The starting design was a 63-residue helical minibinder directed at holo-[acyl-carrier-protein] synthase. Nothing was measured in the laboratory, and every structure and outcome described here is a computed prediction.

Target sequence: MAQILGIGTDIVECLRIAQMIERHGELFITRVYTPHEIQYCQSRKAATQHFAGRWAAKEAVLKALGTGWRKGISWRDIEIRNAPGGRPSVALRGGARDVVEQLGITEMHISISHCRSHATAYALAEGPDKGSDDEEDDDELDEL

Starting design: SADEERLIALLKKLKYLIRKYEELKAEGKPDSDEAKDVRLEAEITKLQIEDGYGEEKVKQYLQ

The binder lay against the target mainly through its second helix. Binder L40, I44, L47 and Q48 covered a largely nonpolar surface that included target L27, F28, W55 and W75. Around them, binder E41, E43 and E50 formed salt bridges with target R31, R23 and R16, respectively, and binder D51 sat by target D10, V12 and W55. From the first helix, binder R6 paired with target E59. Each variant was made from the running best, initially this design, and compared with it. All replacements were in the binder.

E41Q replaced the second-helix glutamate that formed a salt bridge with target R31. The binder's predicted grip stayed about as it was, and the replacement was not kept. Q41 rested against R31 and the pose shifted, suggesting that a charge at this position was dispensable.

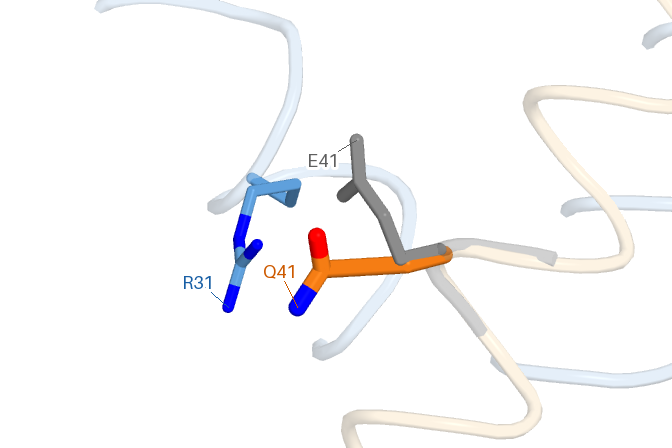
E41Q is shown with target R31, with the old side chain in gray, the new one in orange and target residues in blue. Only one of the repeated predictions is pictured each time, with dashes for its possible hydrogen bonds; some don't hold up in repeat predictions, and the text doesn't count them.

E5L changed a first-helix glutamate that had no stable contact with the target. When it was introduced, predicted binding was essentially unchanged, and it was not retained. L5 also made no lasting contact. The pose shifted so that binder L47 reached target L27 and binder D51 paired with target R31, without net benefit.

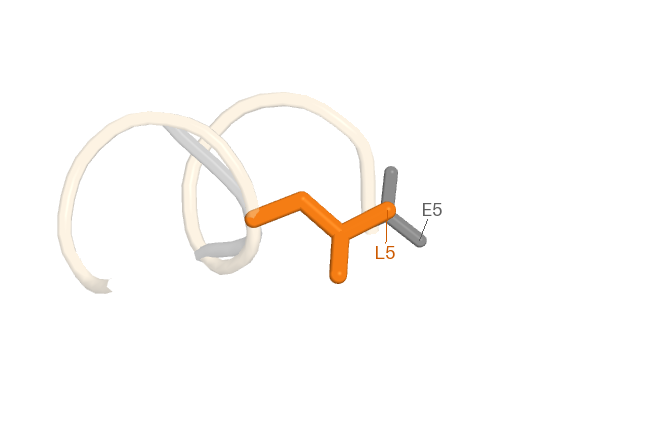
E5L is shown with the old binder laid onto the new pose and no target residue near enough to draw.

L47K altered the second-helix leucine that lay against target R16 and W55. Weaker binding was computed, and leucine stayed. The variant could not be placed on the target with confidence. Lysine probably fitted this leucine site poorly, and it would also bring a positive charge next to R16.

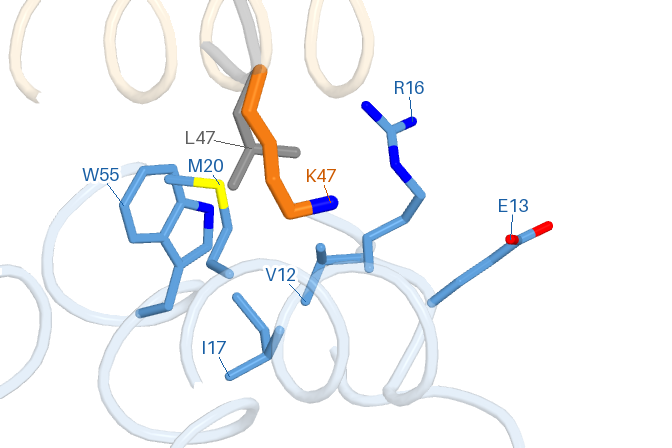
The L47K variant is laid onto the earlier pose, with target V12, E13, R16, I17, M20 and W55.

R39S replaced a second-helix arginine with no persistent target contact. The variant behaved in the prediction as a greatly improved binder and became the running best. S39 made no persistent contact either, so the contacts did not explain the gain. One possibility is that removing a positive charge suited a target face bearing several arginines.

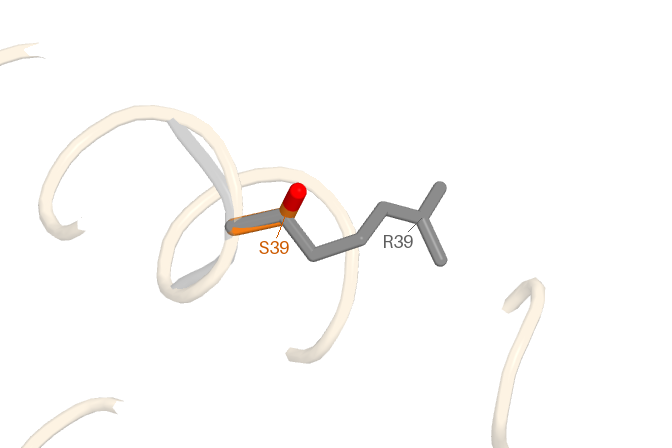
R39S is shown with no target residue close enough to draw.

E55Q neutralized a third-helix glutamate that only grazed target R16. It rendered the modelled binder less sticky toward the target and was discarded. Q55 had no regular contact, and the loss may reflect a longer-range attraction between the glutamate and R16.

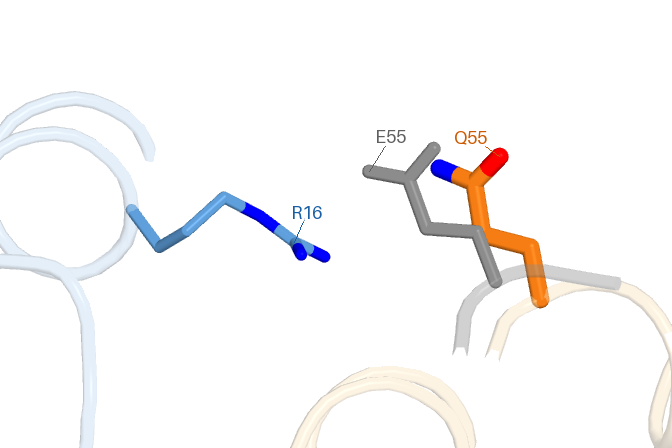
E55Q is shown with target R16.

E23R reversed the charge of a first-helix residue that did not engage the target. It was expected to leave affinity intact and was not carried forward. R23 of the binder likewise stayed clear of the interface, so added positive charge was evidently tolerated at this position.

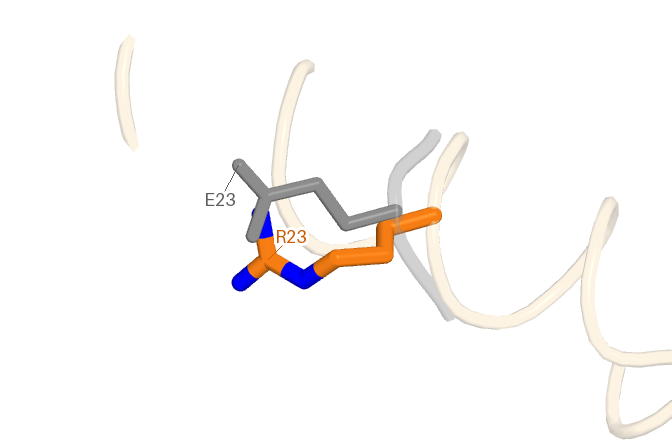
E23R is shown with no target residue within drawing range.

L47I exchanged the leucine touching target R16 and W55 for its isomer. The predicted grip was greatly loosened, and the variant was dropped. No reliable pose emerged. Isoleucine is just as hydrophobic but branches closer to the backbone, so this result and L47K together suggested that the site depends on leucine's shape.

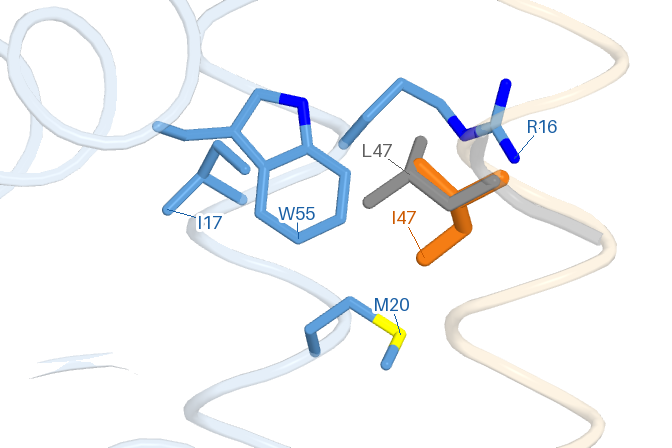
The L47I variant is laid onto the earlier pose, with target R16, I17, M20 and W55.

I44G removed the second-helix side chain that, in the running best, nestled against target F28, W55 and W75. With this replacement, predicted binding was greatly weakened, and isoleucine was retained. The binder took a different pose, in which G44 merely brushed target M20 and H24. Glycine cannot fill the space among three aromatic rings and may also have destabilized the helix.

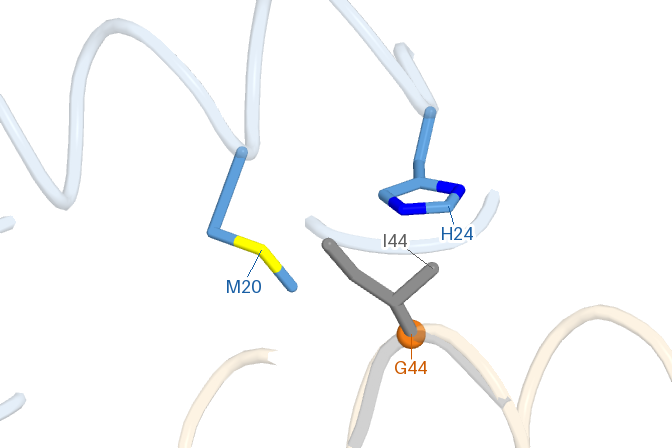
I44G is shown with target M20 and H24, with the old binder laid onto the new pose.

L40H changed the second-helix leucine seated among target H24, L27, F28 and R31. Much weaker binding was computed, and the replacement was rejected. The pose became uncertain. A rigid, polar ring was presumably a poor match for a site that had held an aliphatic side chain.

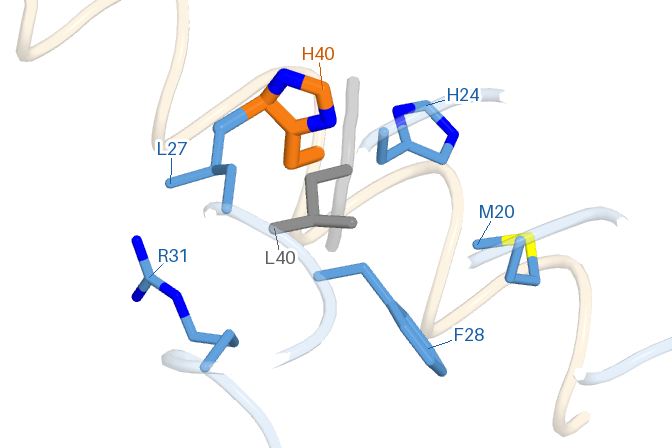
L40H is shown with target M20, H24, L27, F28 and R31.

K13V replaced a first-helix lysine that lacked any steady contact. The variant was predicted to be about equivalent to the running best and was set aside. V13 gained no steady contact, consistent with a position outside the main interface.

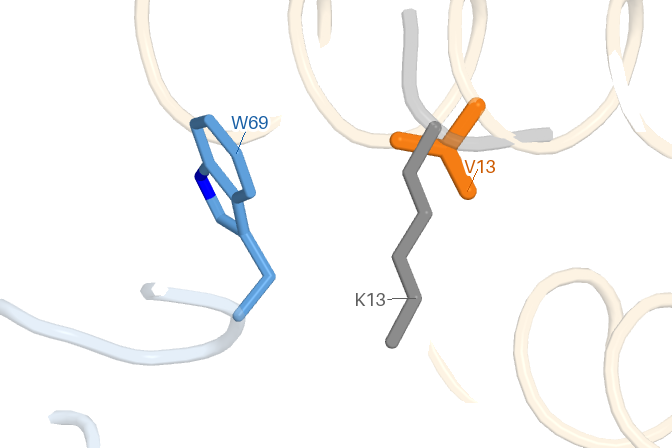
K13V is shown with target W69.

L40F+E43P altered the leucine among target H24, L27, F28 and R31, together with a second-helix glutamate that lay on target M20 and H24 and paired with target R23. The pair made the modelled binder far less sticky and was not kept. No dependable pose was found. Phenylalanine may have crowded its site, while proline removes the charge and tends to break helices, but their effects could not be separated.

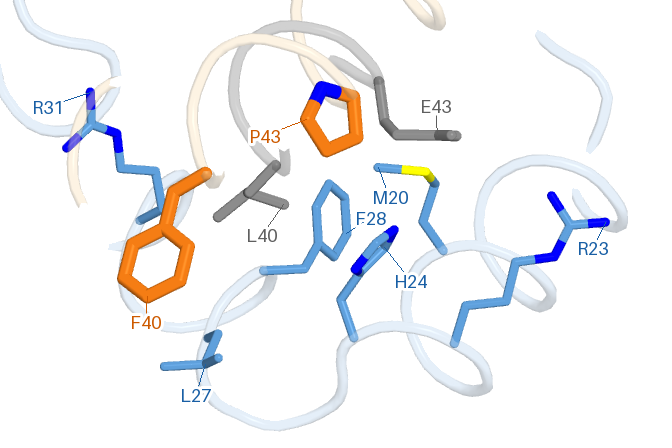
L40F+E43P is shown with target M20, R23, H24, L27, F28 and R31.

D37S+E41D changed two acidic residues of the second helix, both salt-bridged to target R31. The combination was expected to raise affinity and became the running best. S37 hydrogen-bonded to R31, while the shorter D41 kept the salt bridge. One carboxylate and one hydroxyl may suit this arginine better than two neighboring carboxylates, although neither replacement was tested alone.

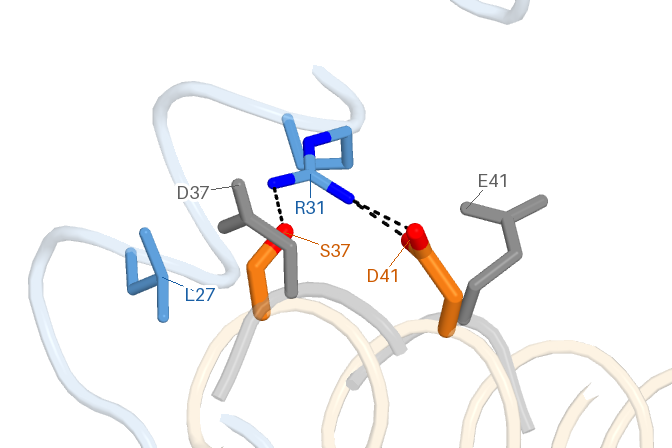
D37S+E41D is shown with target L27 and R31.

L40V+Q48E changed the leucine among target H24, L27, F28 and R31, and the second-helix glutamine that lay on target W55 and W75 and hydrogen-bonded to target E59. The predicted grip remained about the same, and the pair was not adopted. V40 kept all of leucine's partners except R31, and binder I44 picked up target R31 and V32. E48 stayed on both tryptophans but brought a like charge close to E59. The smaller aliphatic residue seemed to be accommodated, though opposing effects could have cancelled.

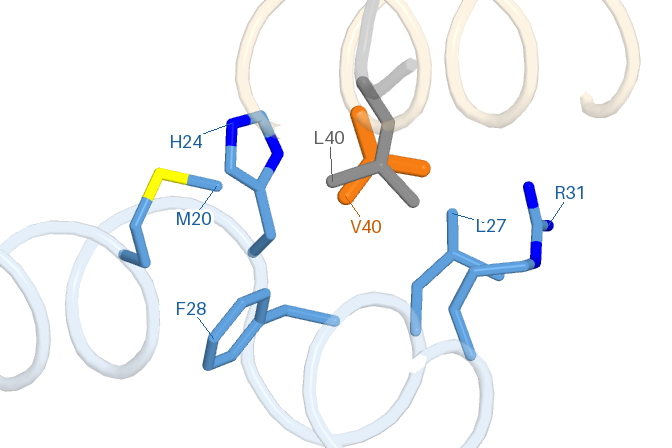
L40V is shown with target M20, H24, L27, F28 and R31.

K13L+L40F replaced the noncontacting first-helix lysine and the leucine bordered by target H24, L27, F28 and R31. When both were introduced, predicted binding was greatly weakened, and they were discarded. L13 reached target W69 and F40 kept the leucine's partners, but binder S37 lost its hydrogen bond to target R31. The bulky ring was the likelier cause, since every variant with a ring at position 40 fared badly and K13V had been neutral, but it was not isolated.

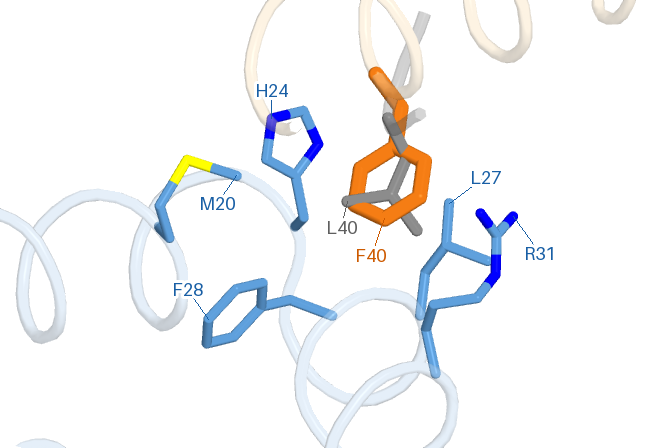
L40F is shown with target M20, H24, L27, F28 and R31.

L10I+L47I changed a first-helix leucine without stable contacts and the leucine on target R16 and W55. Much weaker binding was computed, and neither was kept. I10 stayed out of contact, and I47 touched target M20 as well as R16 and W55. However, binder Q48 lost its contact with target W55 and its hydrogen bond to target E59, and binder R6 traded its E59 salt bridge for a hydrogen bond to the backbone of target G66. Given the earlier result for L47I alone, isoleucine at 47 probably disturbed the neighboring contacts.

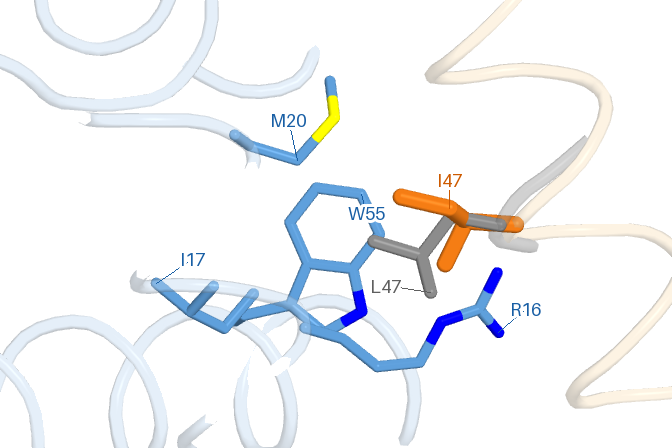
L47I is shown with target R16, I17, M20 and W55.

R19K+D51N replaced a first-helix arginine with no steady contact and the second-helix aspartate that rested on target V12, close to the like charge of target D10. The variant was predicted to be an improved binder and became the running best. K19 made no steady contact. N51 stayed on V12 and hydrogen-bonded to D10 and the backbone of target I11, while binder Q48 settled against target E59. Turning a repelling carboxylate into an amide that donates hydrogen bonds was a plausible reason, although a contribution from R19K could not be excluded.

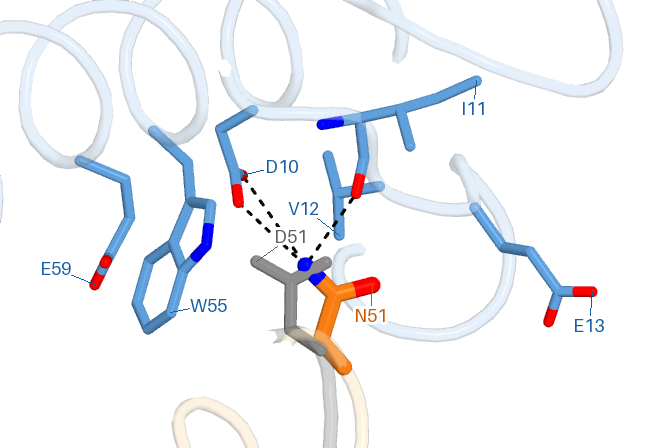
D51N is shown with target D10, I11, V12, E13, W55 and E59.

E50N+N51Y changed the second-helix glutamate paired with target R16 and the asparagine engaging target D10, I11 and V12. They rendered the modelled binder less sticky and were not retained. N50 only skimmed R16. Y51 spread over target I11, V12, E13 and R16 and hydrogen-bonded to E13, but the bonds to D10 and the I11 backbone were gone. The broader contact apparently did not offset the lost polar interactions, and the two replacements could not be judged separately.

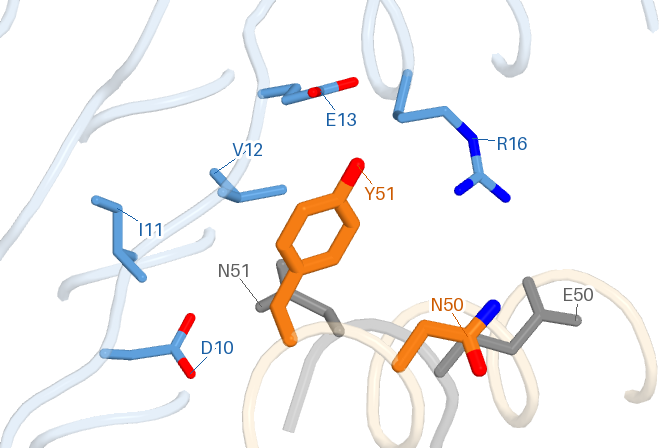
E50N+N51Y is shown with target D10, I11, V12, E13 and R16.

The best design overall carried R19K+D37S+R39S+E41D+D51N. It was predicted to bind far better than the starting design, with a confidently modelled interface.

Final design: SADEERLIALLKKLKYLIKKYEELKAEGKPDSDEAKSVSLDAEITKLQIENGYGEEKVKQYLQ

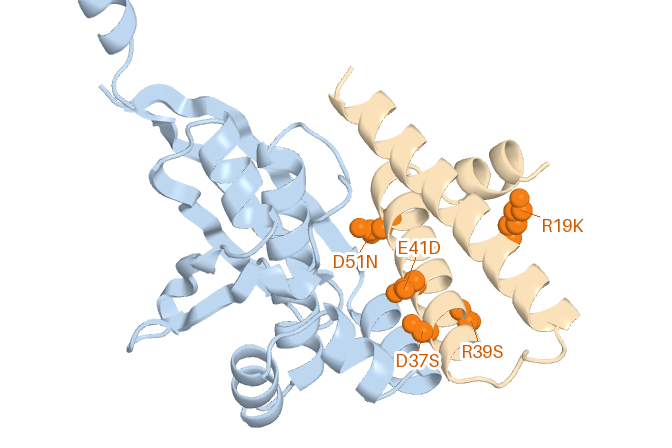
The whole final complex is shown with the target in pale blue, the binder in pale orange and the side chains that differ from the start as orange spheres.

For this target, the predictions favored a helix presenting closely fitted aliphatic side chains: binder L40 against target H24, L27, F28 and R31, binder I44 against target F28, W55 and W75, and binder L47 against target R16 and W55. Around this core, the favored design met the target's arginines with acidic or hydrogen-bonding groups, placing binder S37 and D41 at R31, binder E43 at R23, and binder E50, with E55 nearby, at R16. It met the target's acids with donors, placing binder N51 at D10 and the I11 backbone, and binder Q48 and R6 at E59. Serine was strongly preferred to arginine at binder position 39, despite making no steady contact. The predictions argued against rings at binder position 40, glycine at 44, lysine or isoleucine at 47 and glutamine at 55. Proline at 43, and asparagine at 50 with tyrosine at 51, were also disfavored, though only as parts of paired replacements.